The binder covers a patch of strands and adjoining loops on ThiS, a thiamine biosynthesis protein from Leptospirillum. The surface mixes leucine and isoleucine side chains with an arginine, a histidine and backbone groups free to form hydrogen bonds. All structures and binding outcomes described here are computed predictions, and none comes from an experiment.

Target sequence: MDPEIHLSIPHPERTLTVVNHQTGTTLHLKPVKTVQALLRVLGLTPETVLVIQEDALLCDDDPLDPERPVEVRPVISGGSRP

Starting nanobody: QVQLQESGGGSVQAGGSLRLSCVASGSLGGRNFMDWYRQAPGKQRELVAGISSDGLPAYGDFVKGRFTISRDNAKNTVYLQMDSLKPEDTAVYYCAALVIRPGRKVSSYWGHGTQVTVSS

The predicted pose of the binder on its target:
Amino acid sequence: MDPEIHLSIPHPERTLTVVNHQTGTTLHLKPVKTVQALLRVLGLTPETVLVIQEDALLCDDDPLDPERPVEVRPVISGGSRP
Amino acid sequence: QVQLQESGGGSVQAGGSLRLSCVASGSLGGRNFMDWYRQAPGKQRELVAGISSDGLPAYGDFVKGRFTISRDNAKNTVYLQMDSLKPEDTAVYYCAALVIRPGRKVSSYWGHGTQVTVSS
């Protein structure tokens, strides 16, 4: 039987806090490390939202810090109908 | 440097109405958002409503149509009309602004808060 190295007390489970302004909810999700992964989990496309963490507007291929809250804010997409 | 000043808080009976205002000390510029948050004693701060510079509003799920956010960009002011107030709406209400800056930078500003008290 292979000994598992997890005989030590595991670290407390951490979550990524997401303030989703599109739904008006605060979510606690399994940590992800990129904006692209976050948007996949949320079912959002990059063209419909802004992703903001701390003092930065993040692009879809950017990393994010799962230890810090992230905001997702809706945008009016280009080519809007009259 | 932007300063935010809230007004319009106070005490009302359940079922009553209040209108909060928040004035920014200067033009925010660029794409920006003005938000209302609230915090009751012993609770976490929660989003009440937000509105983009383009006028796109968003509401916390507890609002359920009772509050309306609006803004007057010429006056650098955001408003929160609160109707059908309940005792559980008792909290300090904070105005916040978030401004998108060149270089993918973001500036955030917070007001000092205004107390809203709803008695039964």

Residues are numbered sequentially along each chain, not by an antibody scheme. At the start, CDR1 meets target Arg73 through Phe33 and Asp35, CDR2 reaches target His21 and Ile76, and CDR3 pairs with the backbone of target Asp55 and Leu57. Each variant is made from, and compared with, the best design so far, called the working design.

## Variant 1: D35E and Y59S

What do D35E in CDR1 and Y59S in CDR2 do together? The predicted effect is negative. Glu35 keeps the salt bridge to target Arg73, but the pose shifts and binder Phe33 leaves target Leu50 and Arg73. Ser59 also loses the tyrosine's faint contact with target Thr23 and Gly24. Either mutation could be responsible.

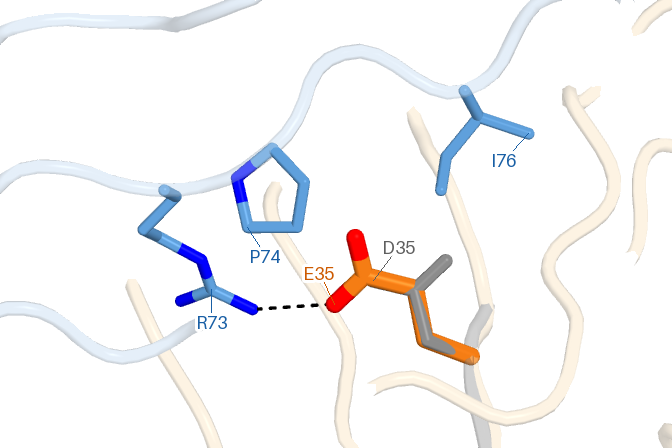
D35E near target Arg73, Pro74 and Ile76, with the old binder laid onto the new pose, the old side chain gray, the new one orange and target residues blue. The close-ups each come from a single predicted structure, whose polar contacts are dashed; the text follows the consensus of the predictions, so the two can differ.

## Variant 2: D54Y and I100Y

How do two tyrosines, D54Y in CDR2 and I100Y in CDR3, fare? This is a far poorer predicted binder. Asp54 rests against target Ile76, and Ile100 grazes target Ile52 and Leu57. The rings may be too bulky, but the variant cannot be placed reliably, so contacts cannot settle the cause.

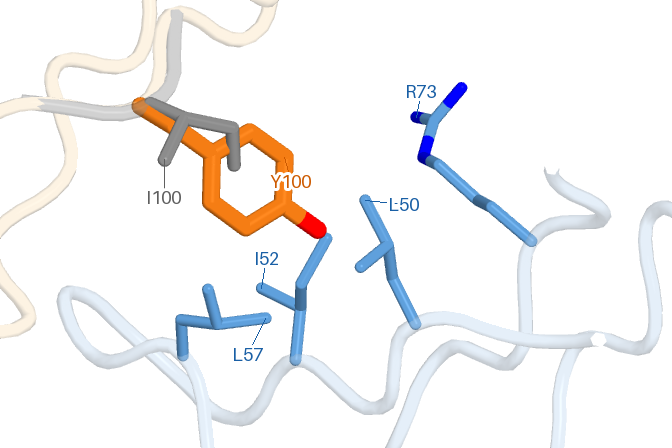
I100Y laid onto the earlier pose, near target Leu50, Ile52, Leu57 and Arg73.

## Variant 3: D35G and L56R

What follows from D35G with L56R in CDR2? The variant is far inferior by the score. No dependable pose emerges. Glycine removes the acid that pairs with target Arg73, while arginine replaces a leucine lying along target Pro74, Val75 and Ile76. Both are plausible costs.

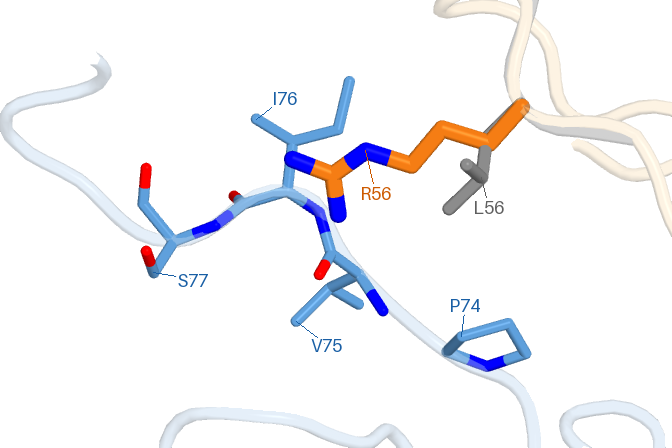
L56R laid onto the earlier pose, beside target Pro74, Val75, Ile76 and Ser77.

## Variant 4: A58N

Does A58N in CDR2 make a difference? Its predicted effect is positive, and it joins the working design. Alanine only leans against target His21. Asparagine keeps that contact and hydrogen-bonds to the histidine and its backbone, which probably outweighs binder Leu56 losing touch with target Val75.

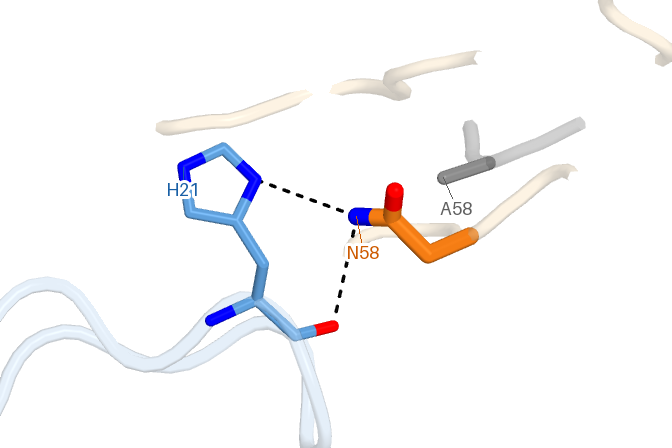
A58N beside target His21.

## Variant 5: D35Q and L56Y

What happens when D35Q accompanies L56Y? The predicted effect is strongly negative. Neutral Gln35 trades the salt bridge to target Arg73 for a hydrogen bond, and Tyr56 settles against target Ile76. The pose moves, breaking a hydrogen bond from binder Asn58 to target His21. The lost charge is a likely cause, though it is not tested alone.

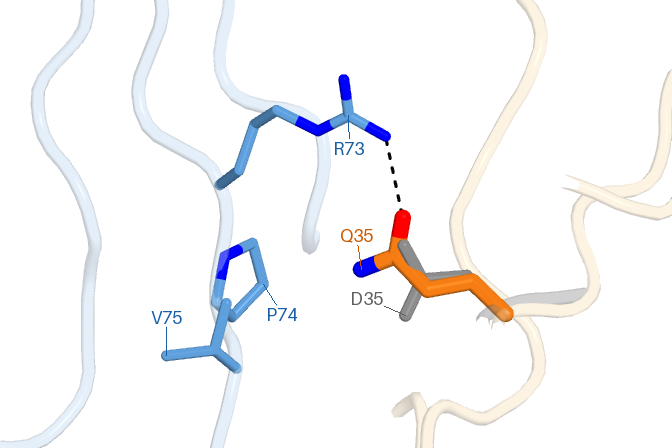
D35Q near target Arg73, Pro74 and Val75, with the old binder laid onto the new pose.

## Variant 6: D54S

How does the smaller, neutral side chain of D54S compare? It is inferior by the score. Asp54 has no steady target contact in this working design, and serine only brushes target Ile76, so the contacts do not explain the decline.

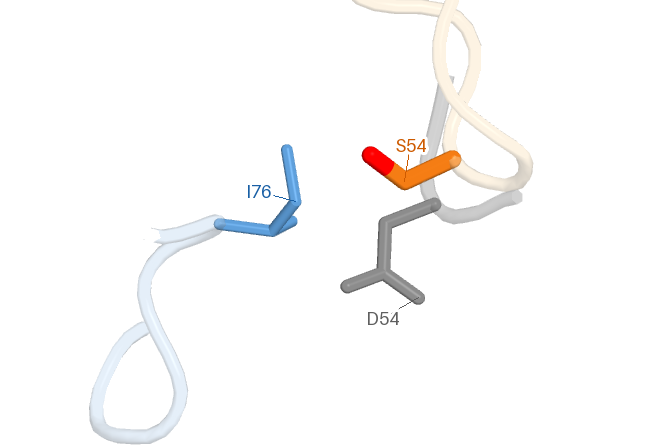
D54S beside target Ile76.

## Variant 7: F33R

What if F33R exchanges a CDR1 ring for a positive charge? The result is a much poorer predicted binder. Phe33 lies against target Leu50 and Arg73, whereas Arg33 meets target Pro74 and Ile76 and hydrogen-bonds to the Val75 backbone. The pose shifts, taking binder Asn58 off target His21. Repulsion from target Arg73 may contribute.

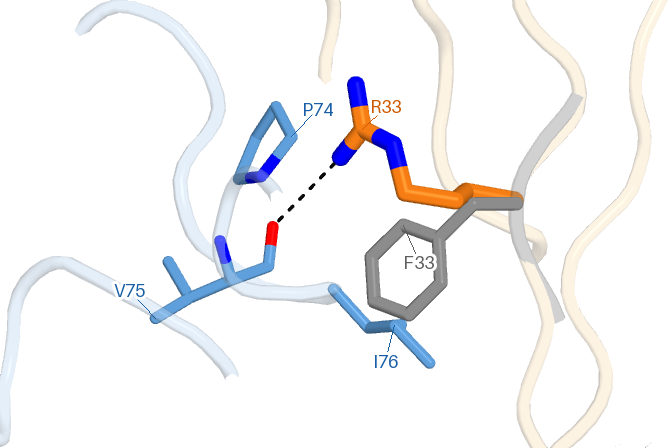
F33R near target Pro74, Val75 and Ile76, with the old binder laid onto the new pose.

## Variant 8: Y59L

Where does Y59L leave the design? It is inferior by the score. Leucine loses the tyrosine's light touch on target Thr23 and Gly24. Hydrogen bonds from binder Asn58 to target His21 and from binder Asp61 to target Gly24 also disappear, suggesting that the ring helps position its neighbors.

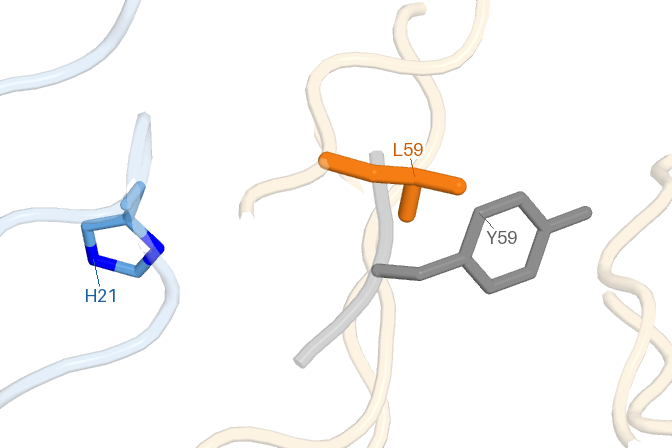
Y59L and target His21, with the old binder laid onto the new pose.

## Variant 9: R31I and L56K

What comes of pairing R31I in CDR1 with L56K? This is a better predicted binder, and both mutations are carried forward. Arg31 skims target Leu50 and Val75, and Leu56 skims target Pro74 and Ile76, but neither replacement makes a steady contact. Binder Asn32 now meets target Ile76, so the benefit may be indirect. It cannot be assigned to either mutation.

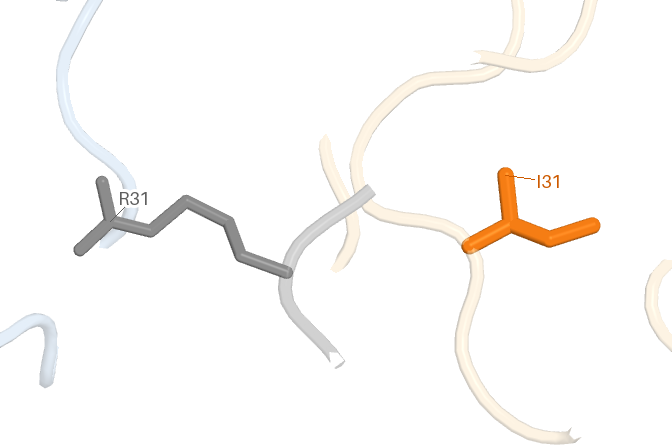
R31I, with the old binder laid onto the new pose and no target residue close enough to draw.

## Variant 10: D54N and V106P

How does the design respond to D54N with V106P in CDR3? It becomes far inferior by the score. In the working design Asp54 now hydrogen-bonds to target Ser77, which Asn54 scarcely reaches. Proline, having no backbone NH, loses the valine's hydrogen bond to target Asp55. Its contact with target Ile52 goes too, as does the backbone bond from binder Arg104 to target Leu57. Both sites probably contribute.

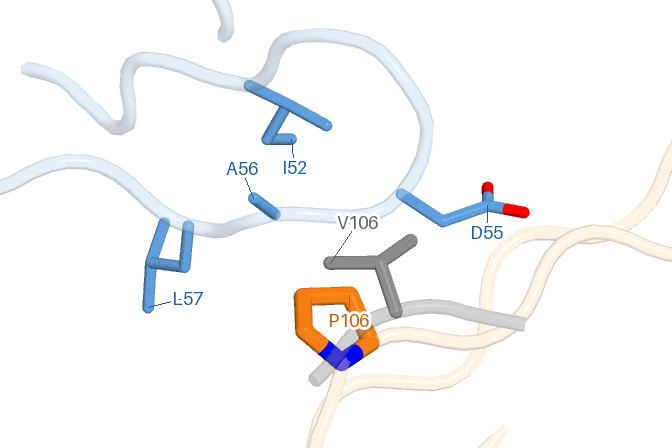
V106P beside target Ile52, Asp55, Ala56 and Leu57.

## Variant 11: K56L and N58A

What if K56L and N58A restore two starting residues? The predicted effect is negative. Leu56 touches target Pro74 again, while Ala58 gives up the hydrogen bonds to target His21. That loss fits the earlier gain from A58N, although position 56 may share the cost.

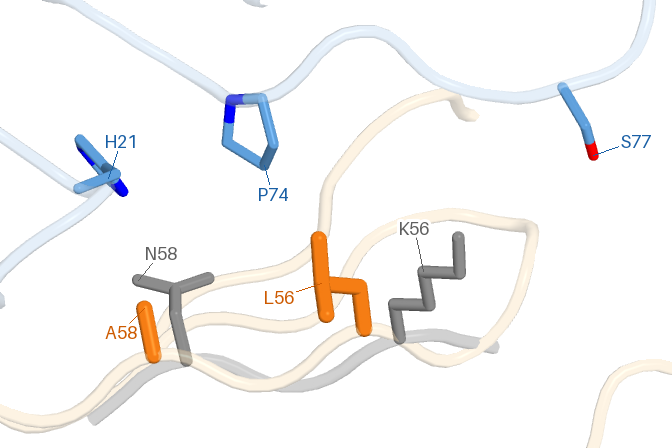
N58A and K56L with target His21, Pro74 and Ser77.

## Variant 12: G30S

Does adding a small side chain to CDR1 with G30S matter? Predicted binding is about the same, and the working design keeps glycine. Neither residue makes a steady contact with the target.

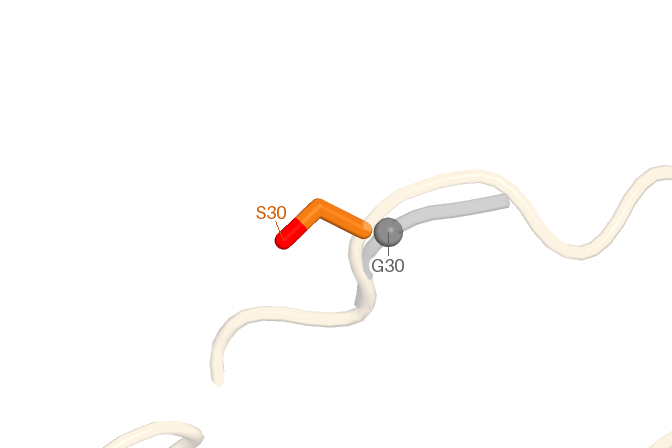
G30S, with no target residue close enough to draw.

## Variant 13: R104I

What does R104I do in CDR3? It gives a poorer predicted binder. The backbone pairing with target Leu57 survives, but isoleucine loses the arginine's additional hydrogen bond to that backbone and its contact with target Leu57 and Cys59. A long side chain with a polar tip seems to suit this spot.

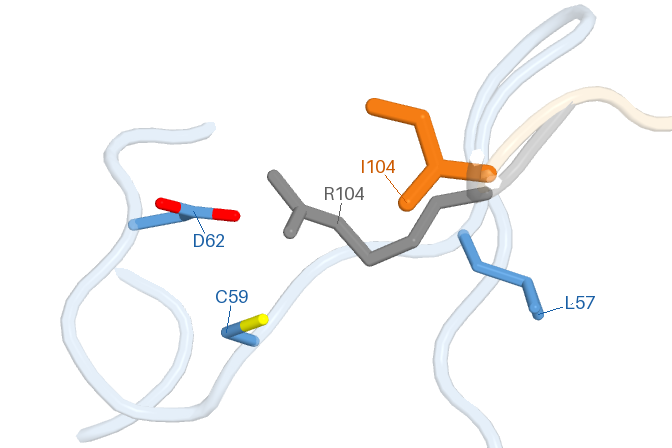
R104I near target Leu57, Cys59 and Asp62.

## Variant 14: S52W and D54S

How do S52W and D54S act together in CDR2? Their predicted effect is strongly negative. Trp52 spreads over target Pro74, Val75 and Ile76, where serine only grazes Ile76. However, Ser54 lacks the hydrogen bonds to target Ser77, and binder Asn32 leaves target Ile76. The added nonpolar contact apparently does not cover these losses.

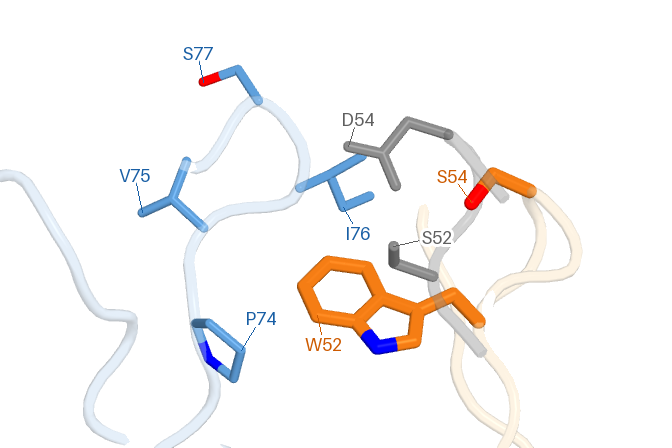
S52W and D54S beside target Pro74, Val75, Ile76 and Ser77.

## Variant 15: D54L

What if D54L makes this position nonpolar? The variant is far inferior by the score. Leucine stays against target Ile76, but the hydrogen bonds to target Ser77 vanish, and binder Asn58 loses contacts with target His21. Since serine also falls short here, the carboxylate itself probably matters.

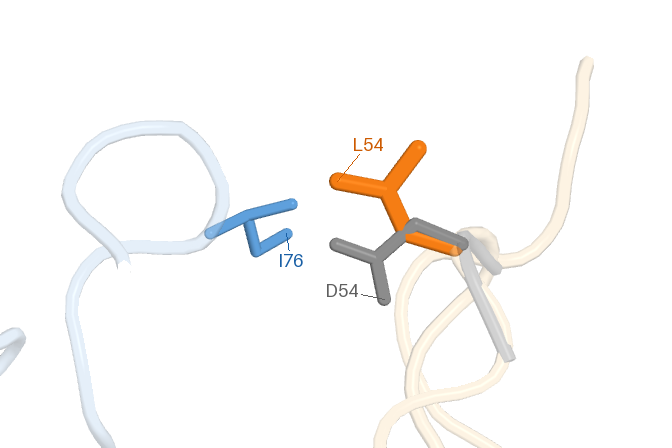
D54L near target Ile76, with the old binder laid onto the new pose.

## Variant 16: N32D and N58S

What results from replacing two asparagines, through N32D and N58S? The variant is roughly level by the score and is not adopted. Asp32 keeps the contact with target Ile76, while Ser58 loses the hydrogen bonds to target His21. Either those bonds are dispensable with serine or Asp32 offsets their loss, and the contacts do not say which.

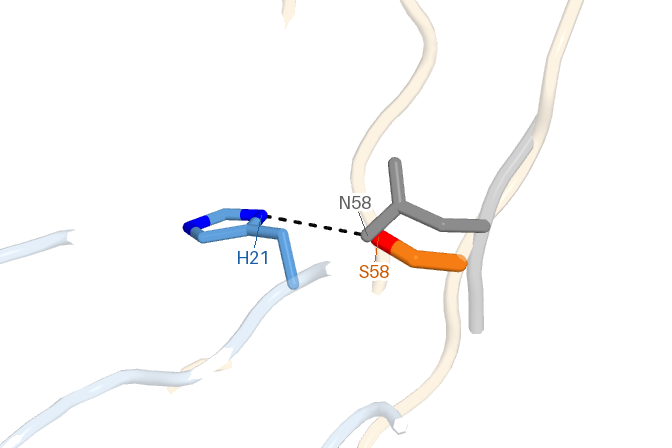
N58S beside target His21.

## Variant 17: I100S

How does I100S, at a lightly contacting CDR3 position, turn out? It is a much poorer predicted binder. Isoleucine brushes target Leu50 and Leu57, and serine reaches only the latter. Binder Arg104 no longer lies against target Leu57, and binder Asp35 comes near the like charge of target Glu71. The isoleucine may therefore support the surrounding interface.

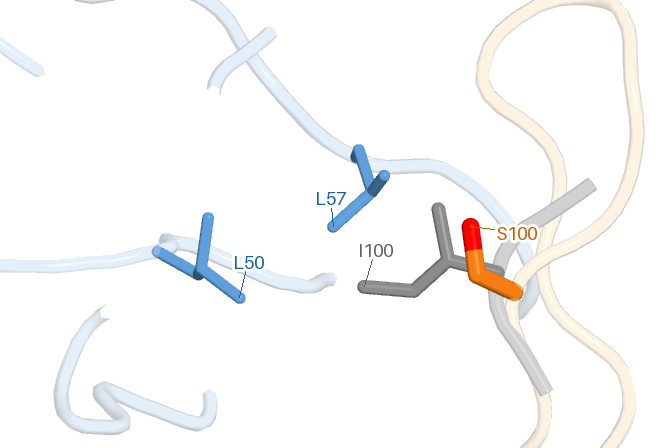
I100S near target Leu50 and Leu57.

## Variant 18: V106I

Does the extra carbon of V106I register? The predicted effect is about neutral, so valine stays. Isoleucine keeps the same contacts with target Ile52, Asp55, Ala56 and Leu57, including the backbone hydrogen bond to Asp55.

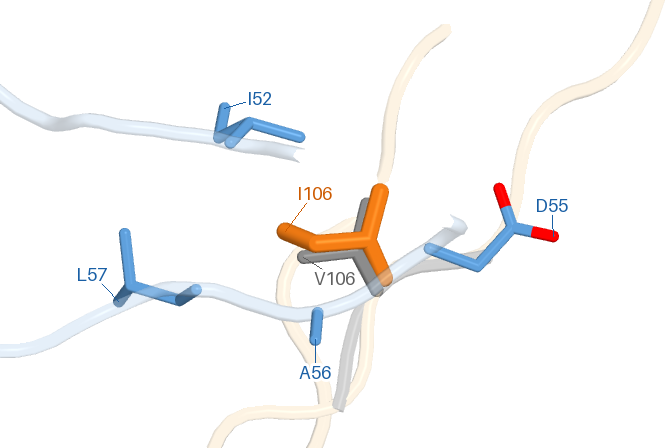
V106I beside target Ile52, Asp55, Ala56 and Leu57.

## What this target wants

The best design overall is variant 9, which carries R31I, L56K and A58N. It is a far better predicted binder than the start, and its modelled interface is moderately confident.

Final sequence: QVQLQESGGGSVQAGGSLRLSCVASGSLGGINFMDWYRQAPGKQRELVAGISSDGKPNYGDFVKGRFTISRDNAKNTVYLQMDSLKPEDTAVYYCAALVIRPGRKVSSYWGHGTQVTVSS

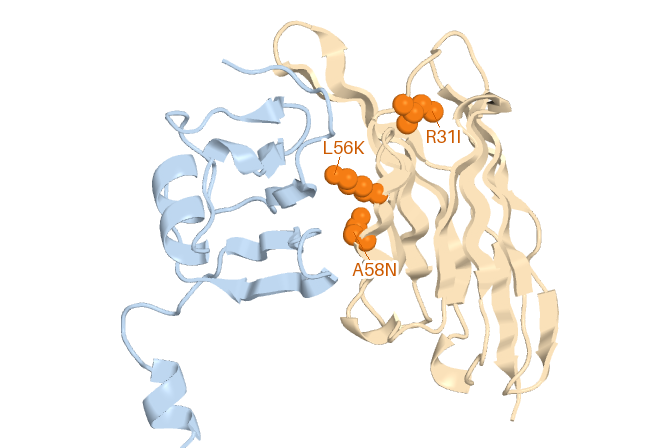
The final complex, with the target pale blue, the binder pale orange and side chains that differ from the start as orange spheres.

In CDR1, the predictions favor an aromatic Phe33 against target Leu50, Arg73 and Ile76, and a short acid, Asp35, paired with target Arg73. In CDR2, they favor Asp54 hydrogen-bonded to target Ser77, and Asn58 at target His21, though serine at 58 is tolerated alongside N32D. The framework adds Leu47 against target Val19 and His21, and Asp61 along target Gly24 and Thr25.

In CDR3, they favor backbone pairing with target Asp55 and Leu57, with a long Arg104 and either valine or isoleucine at 106. Binder Tyr59 and Ile100 appear worth keeping despite their light contacts.

The predictions argue against arginine at binder position 33, replacing Asp54, shrinking Ile100 or shortening Arg104. Replacing Asp35, putting proline at 106 and adding bulky rings at 52 or 100 also look unfavorable, although that evidence comes only from paired mutations.